# Side-chain swaps in a minibinder against ribonuclease VapC

The starting design was a helical minibinder of 76 residues, modelled with its second helix lying against ribonuclease VapC from Actinomycetota. All structures and effects on binding described here were computed, and none has been tested by experiment.

Target sequence: MIVVDASAIANMLVYADGRGRKARAIMGRDTEWAAPEHWKAEVFSVLRGLVLGGKLTHDHGAGALSRIPRLGVDHVSLDPLLPRMWQLRSAVSGYHAAYVALAEARDLTLVTADARLARAAARYCRIELAS

Starting binder: SKKEEMKELISQLPKEDRFSLKNQIVVLGAENPGGSEIEAKVMIYDIAAKKHPRKPLKEKLVKVAKEMLKEEEKEQ

This is the structural model for those sequences.
Amino acid sequence: MIVVDASAIANMLVYADGRGRKARAIMGRDTEWAAPEHWKAEVFSVLRGLVLGGKLTHDHGAGALSRIPRLGVDHVSLDPLLPRMWQLRSAVSGYHAAYVALAEARDLTLVTADARLARAAARYCRIELAS
Amino acid sequence: SKKEEMKELISQLPKEDRFSLKNQIVVLGAENPGGSEIEAKVMIYDIAAKKHPRKPLKEKLVKVAKEMLKEEEKEQ
């Protein structure tokens, strides 16, 4: 089982190039995925940002969005994670703290395409960079 | 229908097996965006059935998926 963040899921879904191939290769090696309970909203936000930023067409973004409900992600309540997220507040930003706390609590590798998260989280849990 | 039969068989799997199979199908489909979804299911279910011989539910999934593929090919 691995923890997958929104950047890794988005890259897996949308890119035909090396960014997508790397994410699919890493996530395909272990297809038991976990994430914090709000993970779908975060994937939506990434896709929205890519479309509005001109990185994806509207049709490609909509196609990727339609695949989110087909994923089998073991989602985890924030409630048991909140104390650790608070301890991490200076090192890891926003929603990323939930992914780090989850990966740490379950002794799981965190898969991310976000190099800044990968660097910030490396001292707390195992990281695999999917970019 | 075969589609409904497949959904029923999937619902009888343990949660972790259901989720892993769904994720494998999505990963394979994202790698091959022009490919048939039912062909991807046949491939993934066949792999899963071979890893777990004596799991009759997974063998039934493969059988139903192959029947759906044959129906899809006749409609073309």

Midway along helix 2, binder Asn23 hydrogen-bonded to the backbone of target Thr31 and Gly72. Beside it, binder Val26 and Val27 covered a largely nonpolar patch around target Met12. Binder Phe19, Ser20 and Gln24 met the target's loops, while binder Lys15, Glu31 and Glu37 formed salt bridges with target Asp74, Arg24 and Arg70, respectively.

Each round began from the running best, initially this design. Residues below belong to the binder unless marked as the target's.

## Round 1: His19, His23 and Asp27

Histidine went in place of both Phe19 and Asn23, and aspartate in place of Val27. Phe19 had rested on target Gly72 and Val73, Asn23 had bonded to the target backbone, and Val27 had touched target Met12, Arg24 and Trp33.

The calculation strongly disfavored the variant and found no reliable pose. Lost hydrogen bonds and a charge on the nonpolar patch could each have contributed.

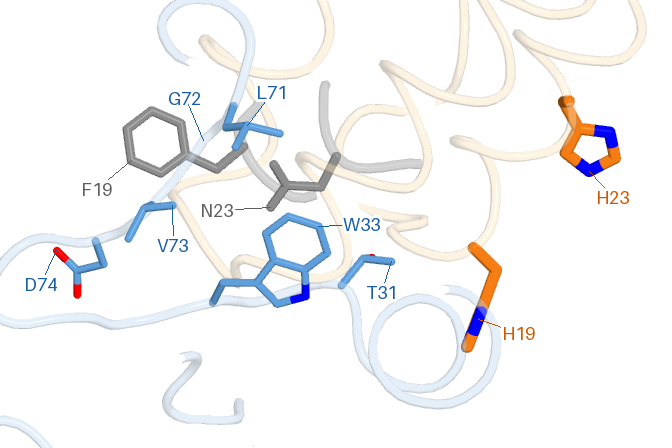
His19 and His23 overlaid on the earlier pose near target Thr31, Gly72 and Val73, with old side chains gray, new ones orange and target residues blue. Here and below, any dashes link polar atoms that lie close in one sampled model; the description keeps to bonds found in a majority of the models.

## Round 2: Gly19, Phe23 and Arg31

This round put glycine in place of Phe19, phenylalanine in place of Asn23 and arginine in place of Glu31. The first two had contacted target Gly72, and Glu31 had paired with target Arg24.

The swaps were predicted to destabilize the complex greatly, leaving its geometry uncertain. Phenylalanine cannot reproduce asparagine's hydrogen bonds, and arginine might repel target Arg24, but neither effect was isolated.

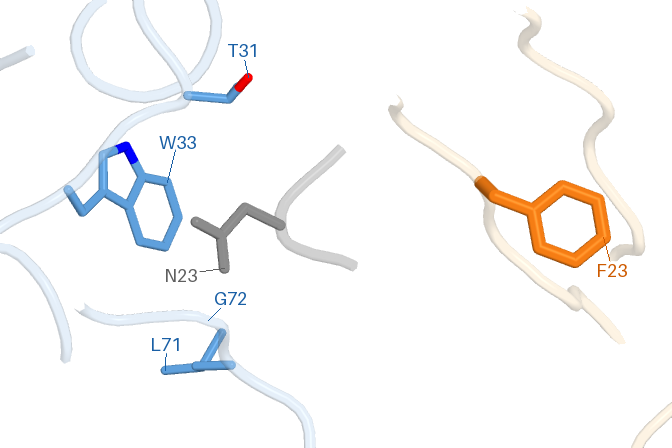
Phe23 overlaid on the earlier pose near target Thr31, Trp33 and Gly72.

## Round 3: Asp23

Aspartate was tried in place of Asn23, which had lain against target Trp33 while bonding to the target backbone.

Expected affinity fell sharply, and no dependable pose emerged. Aspartate is nearly the same shape but replaces a hydrogen-bond donor with a negative charge, suggesting that the site needs a neutral group able to donate to backbone carbonyls.

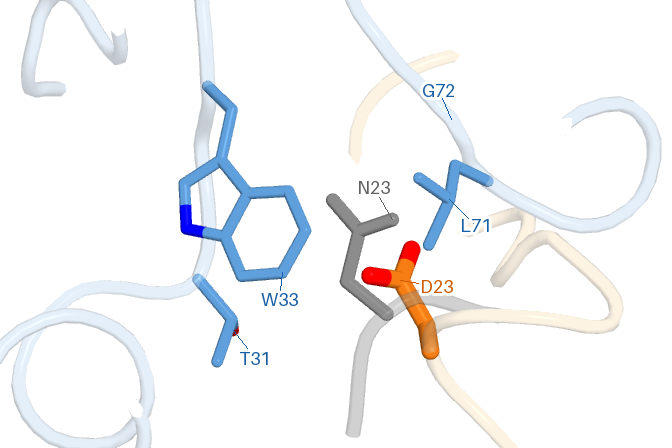
Asp23 superimposed on the earlier pose beside target Thr31, Trp33 and Gly72.

## Round 4: Gln19, Arg20 and Ile26

Glutamine went in place of Phe19, arginine in place of Ser20 and isoleucine in place of Val26. Phe19 had covered target Gly72 and Val73, Ser20 had hydrogen-bonded to target Thr31, and Val26 had met target Met12, Arg70 and Leu71.

This combination was disfavored by the calculation. The binder could not be placed with confidence, so crowding by the larger residues at 20 and 26 is only a possibility.

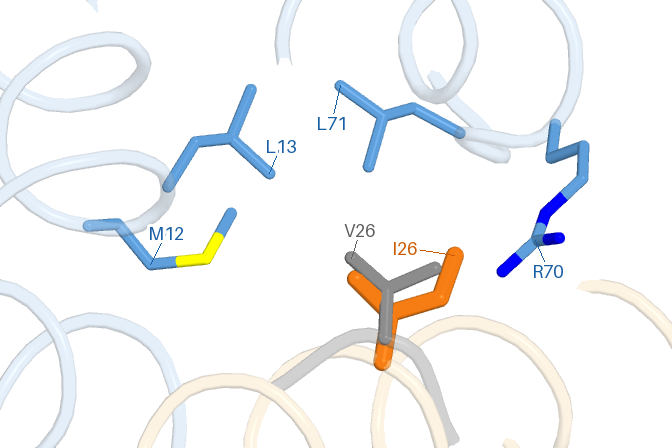
Isoleucine in place of Val26, with target Met12, Leu13, Arg70 and Leu71.

## Round 5: Ser16, Asn19 and Arg51

The swaps were serine in place of Glu16, asparagine in place of Phe19 and, on helix 3, arginine in place of Lys51. Only Phe19 had made steady contact, with target Gly72 and Val73.

The calculation strongly favored this variant, which became the running best with all three swaps carried forward. Ser16 grazed target Glu32, Asn19 rested on target Gly72, and Arg51 had no steady partner, while Lys15 lost its salt bridge. Removing a negative charge near target Glu32 may have helped, as may a smaller, polar residue against the loop, but the credit cannot be divided.

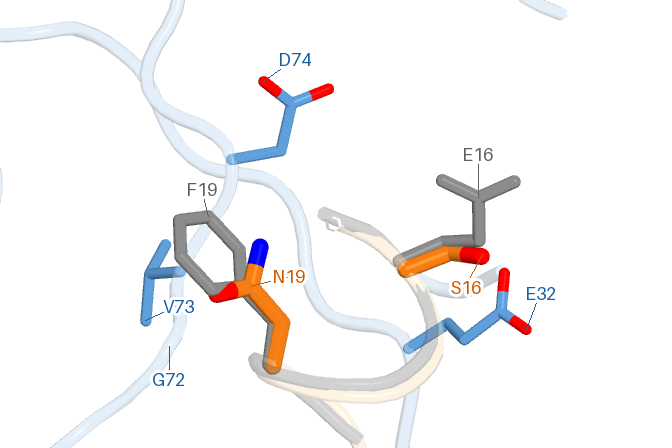
The Asn19 and Ser16 swaps, with target Glu32, Gly72, Val73 and Asp74.

## Round 6: Arg15

Arginine went in place of Lys15, which now only brushed target Asp74.

Predicted affinity was essentially unchanged, and the swap was not kept. Arg15 did form a salt bridge with target Asp74, but such peripheral pairs may gain little over contact with water.

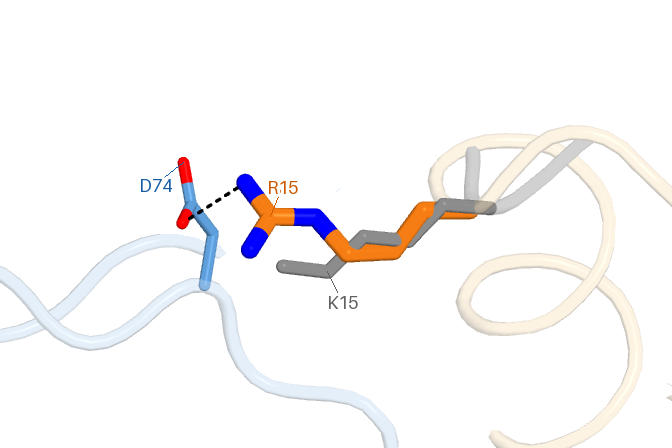
Arginine in place of Lys15, beside target Asp74.

## Round 7: Tyr26

Tyrosine was placed at position 26 in place of valine, which had sat against target Met12, Arg70 and Leu71.

The swap was expected to reduce affinity greatly. The ring reached target Met12, Leu13, Arg67 and Leu71, but Val27 and Ala30 both lost target Met12, and Val27 now touched target Gly28. The bulky ring probably displaced its neighbours from the patch.

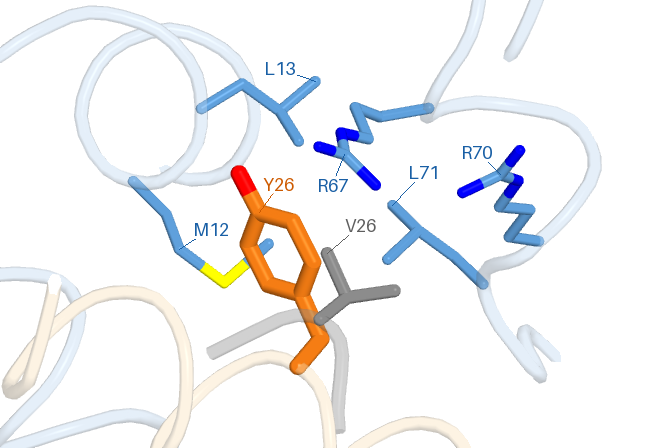
Tyrosine in place of Val26, among target Met12, Leu13, Arg67 and Leu71.

## Round 8: Leu10, Glu23 and Thr27

This variant had leucine in place of Ile10, glutamate in place of Asn23 and threonine in place of Val27. Ile10, on helix 1, had no steady target contact, whereas the other two had both touched target Trp33.

It was heavily disfavored by the calculation and lacked a trustworthy pose. A charge at 23 and a hydroxyl on the nonpolar patch were both plausible liabilities.

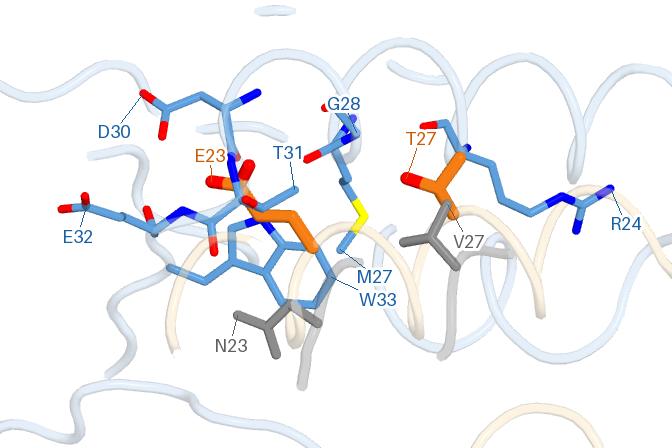
Glu23 and Thr27 overlaid on the earlier pose near target Arg24, Thr31 and Trp33.

## Round 9: Glu23

Glutamate in place of Asn23 was next tried alone, changing the residue that bonded to target Thr31 and Gly72.

A large destabilization was predicted, again without a settled pose. This swap could therefore account for the previous result by itself, probably because glutamate, like aspartate, lacks the amide's donor.

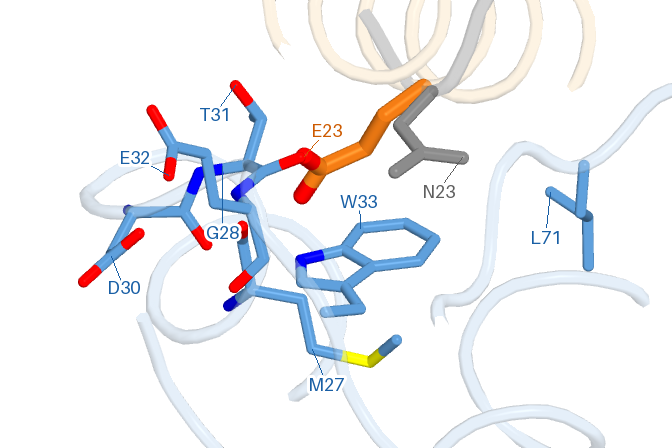
Glu23 superimposed on the earlier pose near target Thr31, Glu32 and Trp33.

## Round 10: Phe15, Trp27 and Thr30

Phenylalanine went in place of Lys15, tryptophan in place of Val27 and threonine in place of Ala30. Lys15 had skimmed target Asp74, while Val27 and Ala30 had shared target Met12.

The calculation disfavored the set by a wide margin. Phe15 hardly met target Asp74, and Thr30 touched target Leu13. Trp27 lay on target Arg24 and Gly28, hydrogen-bonding to the former's backbone. Positions 26, 27 and 30 all lost target Met12, suggesting that added bulk spoiled the close fit.

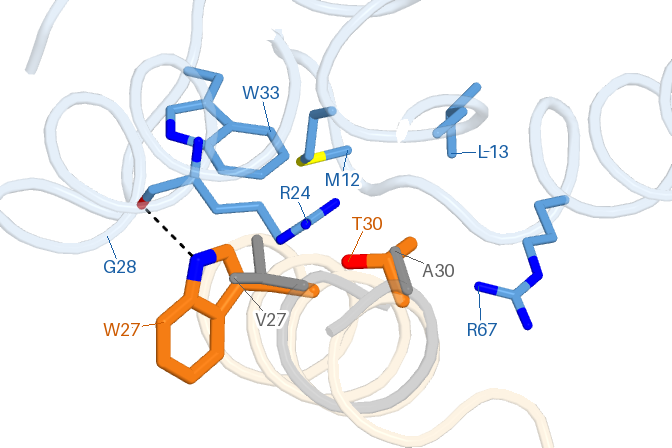
The Trp27 and Thr30 swaps, with target Met12, Leu13, Arg24 and Gly28.

## Round 11: Glu16, Asp23 and Leu24

Here glutamate stood in place of Ser16, aspartate in place of Asn23 and leucine in place of Gln24. Ser16 had grazed target Glu32, and the others had contacted target Thr31.

Affinity was expected to drop steeply, and the pose was unresolved. Asp23, already costly alone in round 3, was the likeliest cause, though the others may have added to it.

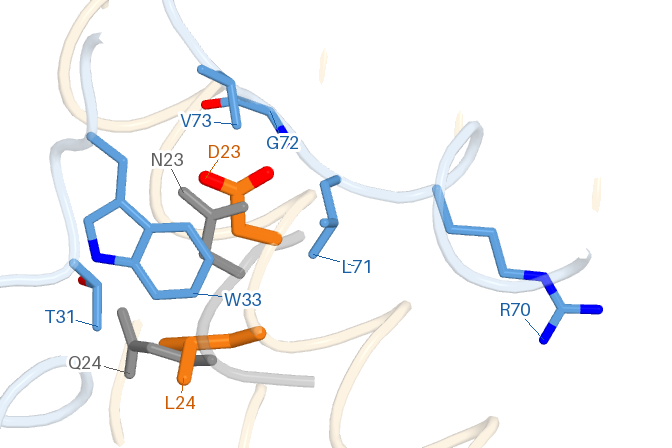
Asp23 and Leu24 overlaid on the earlier pose near target Thr31, Trp33 and Gly72.

## Round 12: Tyr22

Tyrosine went in place of Lys22, which had made only glancing contact with target Arg70 and Gly72.

The swap was predicted to destabilize the complex severely. Tyr22 scarcely touched target Arg70, which lost both its packing with Val26 and its salt bridge with Glu37. The ring may have disturbed this edge of the interface without supplying anything in return.

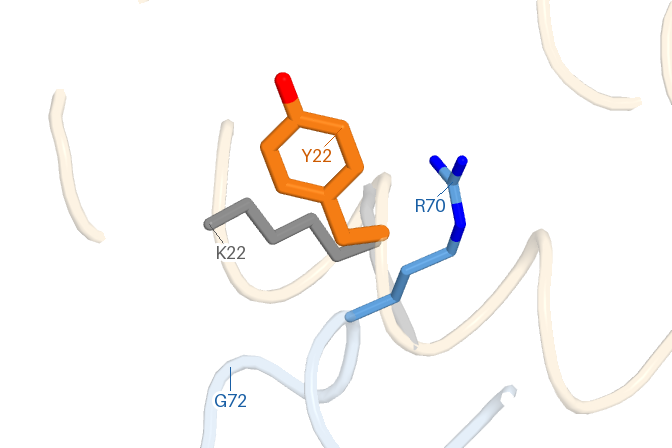
Tyrosine in place of Lys22, near target Arg70 and Gly72.

## Round 13: His20, Asp22 and Asn24

The swaps were histidine in place of Ser20, aspartate in place of Lys22 and asparagine in place of Gln24. Ser20 and Gln24 had engaged target Thr31, and Lys22 had brushed target Arg70 and Gly72.

The variant was strongly disfavored by the calculation. Yet His20 hydrogen-bonded to target Thr31, Asn24 still touched that residue, and Asp22 gained a salt bridge with target Arg70. The contacts do not explain this result.

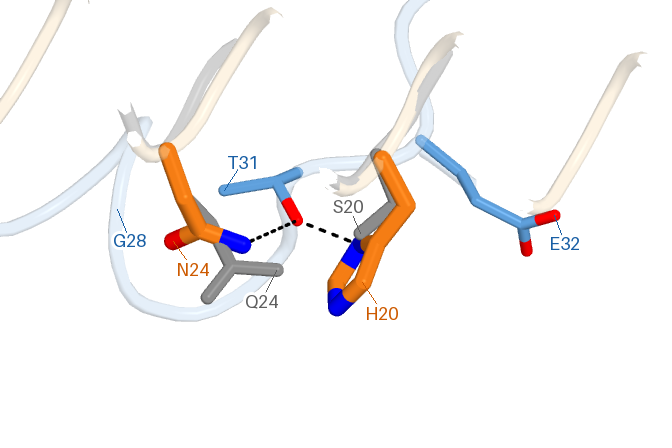
The His20 and Asn24 swaps, with target Gly28, Thr31 and Glu32.

## Round 14: Tyr23

Tyrosine was tried in place of Asn23, which had nestled against target Trp33 and Gly72.

A large loss of affinity was predicted, with no convincing pose. Tyrosine can donate a hydrogen bond, so the site probably needs asparagine's size and geometry as well as its donor.

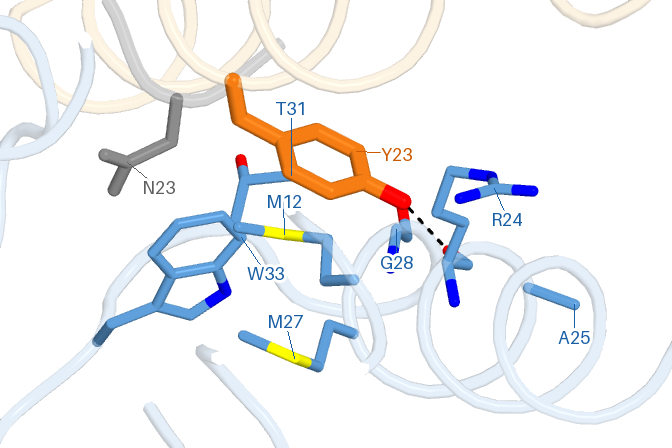
Tyrosine in place of Asn23, with target Met12, Gly28, Thr31 and Trp33.

## Round 15: Leu15, Ala20 and Phe30

Leucine went in place of Lys15, alanine in place of Ser20 and phenylalanine in place of Ala30. The old residues had, respectively, skimmed target Asp74, bonded to target Thr31 and touched target Met12.

Together the swaps were expected to reduce affinity sharply. Leu15 made no steady contact, while Ala20 held target Thr31 through packing and a backbone hydrogen bond. Phe30 reached target Leu13, Arg24 and Arg67, but both valines lost target Met12 and Glu37 lost its salt bridge. As in rounds 7 and 10, a large ring may have wedged the helix away.

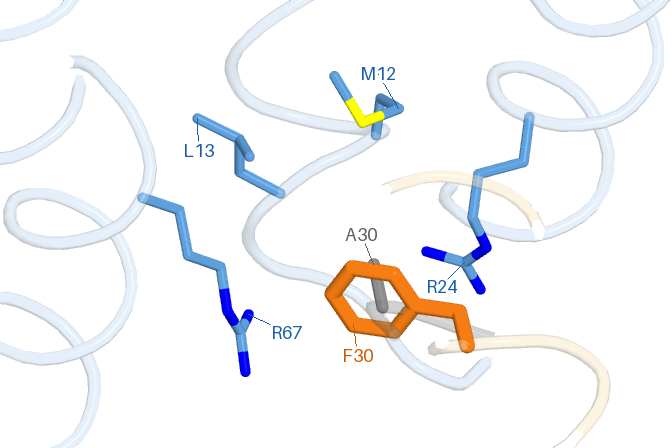
Phenylalanine in place of Ala30, among target Met12, Leu13, Arg24 and Arg67.

## Round 16: Ser19, Trp27 and Glu30

This round put serine in place of Asn19, tryptophan in place of Val27 and glutamate in place of Ala30. Asn19 had rested on target Gly72, and the other two on target Met12.

The calculation heavily disfavored the variant and could not place it reliably. Bulk and charge over the nonpolar patch were plausible causes.

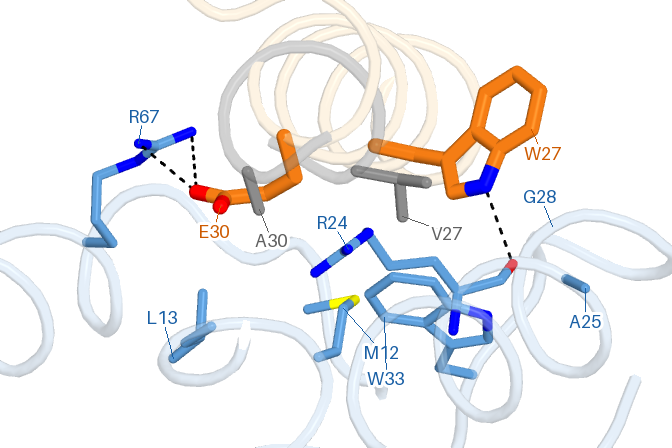
The Trp27 and Glu30 swaps, with target Met12, Leu13, Arg24 and Trp33.

## Round 17: His19, Val23 and Tyr26

Histidine went in place of Asn19, valine in place of Asn23 and tyrosine in place of Val26. Both asparagines had contacted target Gly72, and Val26 had met target Met12, Arg70 and Leu71.

The complex was predicted to be far less stable, and no clear pose emerged. Valine's side chain cannot hydrogen-bond and Tyr26 had been costly alone, so either might have sufficed.

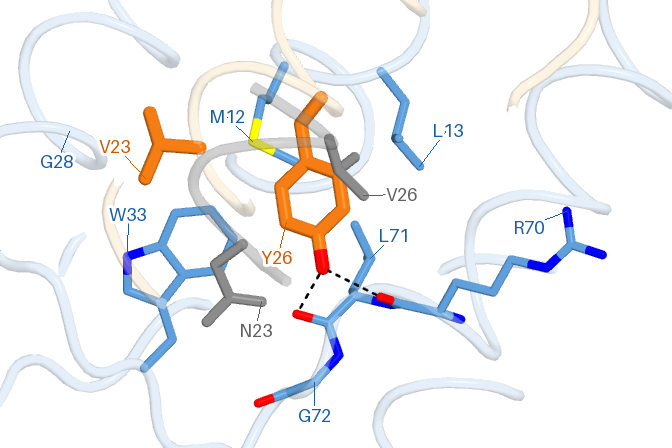
The Tyr26 and Val23 swaps, with target Met12, Trp33, Leu71 and Gly72.

## Round 18: Ala44

Alanine went in place of Ile44, a helix 3 residue with no steady target contact.

The swap was favored by the calculation and joined the running best. Ala44 made no steady contact either, but Ser20 added packing and a backbone hydrogen bond with target Thr31, and Gln24 bonded to the backbone of target Gly28. Val26 and Glu37 lost target Arg70, so those same losses alone are unlikely to explain round 12. The smaller side chain may have let the helices settle differently against the target.

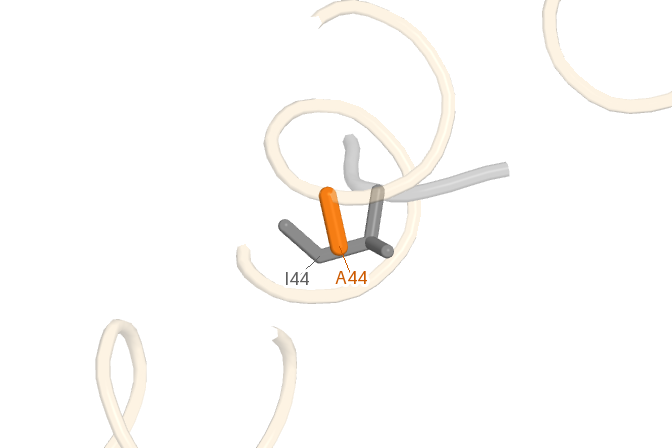
Alanine in place of Ile44, with no target residue near enough to be drawn.

## The final design: Ser16, Asn19, Ala44 and Arg51

The best design overall came from round 18 and was strongly favored by the calculation over the start. It carried serine in place of Glu16, asparagine in place of Phe19, alanine in place of Ile44 and arginine in place of Lys51. In its confidently modelled interface, Arg51 also hydrogen-bonded to the backbone of target Gly28.

Final binder: SKKEEMKELISQLPKSDRNSLKNQIVVLGAENPGGSEIEAKVMAYDIAAKRHPRKPLKEKLVKVAKEMLKEEEKEQ

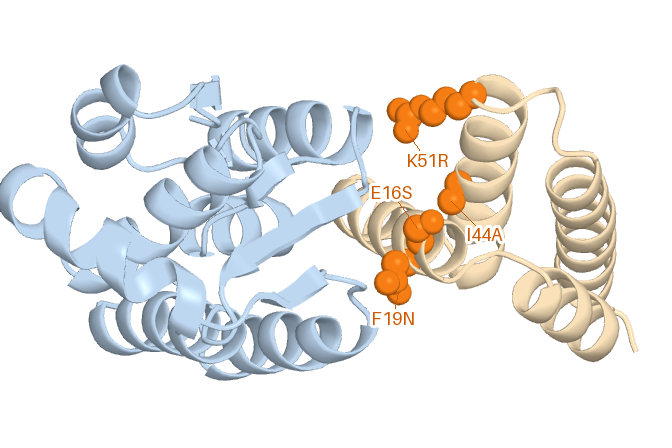
The final complex, with the target pale blue, the binder pale orange and side chains that differ from the start as orange spheres.

## What this target wants from a binder

The predictions favor a helix anchored by asparagine at 23, whose compact amide bonds to the backbone of target Thr31 and Gly72. Every variant that replaced it was strongly disfavored. They also favor small nonpolar residues around target Met12, namely valine at 26 and 27 and alanine at 30.

Around this core, the favored design used polar side chains: Asn19 on target Gly72, Ser20 on target Thr31, Gln24 and Arg51 on target Gly28, and Glu31 paired with target Arg24. It also kept lysine at 22, with serine at 16 and alanine at 44, away from the target.

The predictions argue against acidic residues at 23 and aromatic rings at 22, 23 or 26, and probably at 27 and 30, where rings were tried only alongside other swaps. New salt bridges did not by themselves signal better predicted affinity, and extra packing did not make up for losing the close fit on target Met12.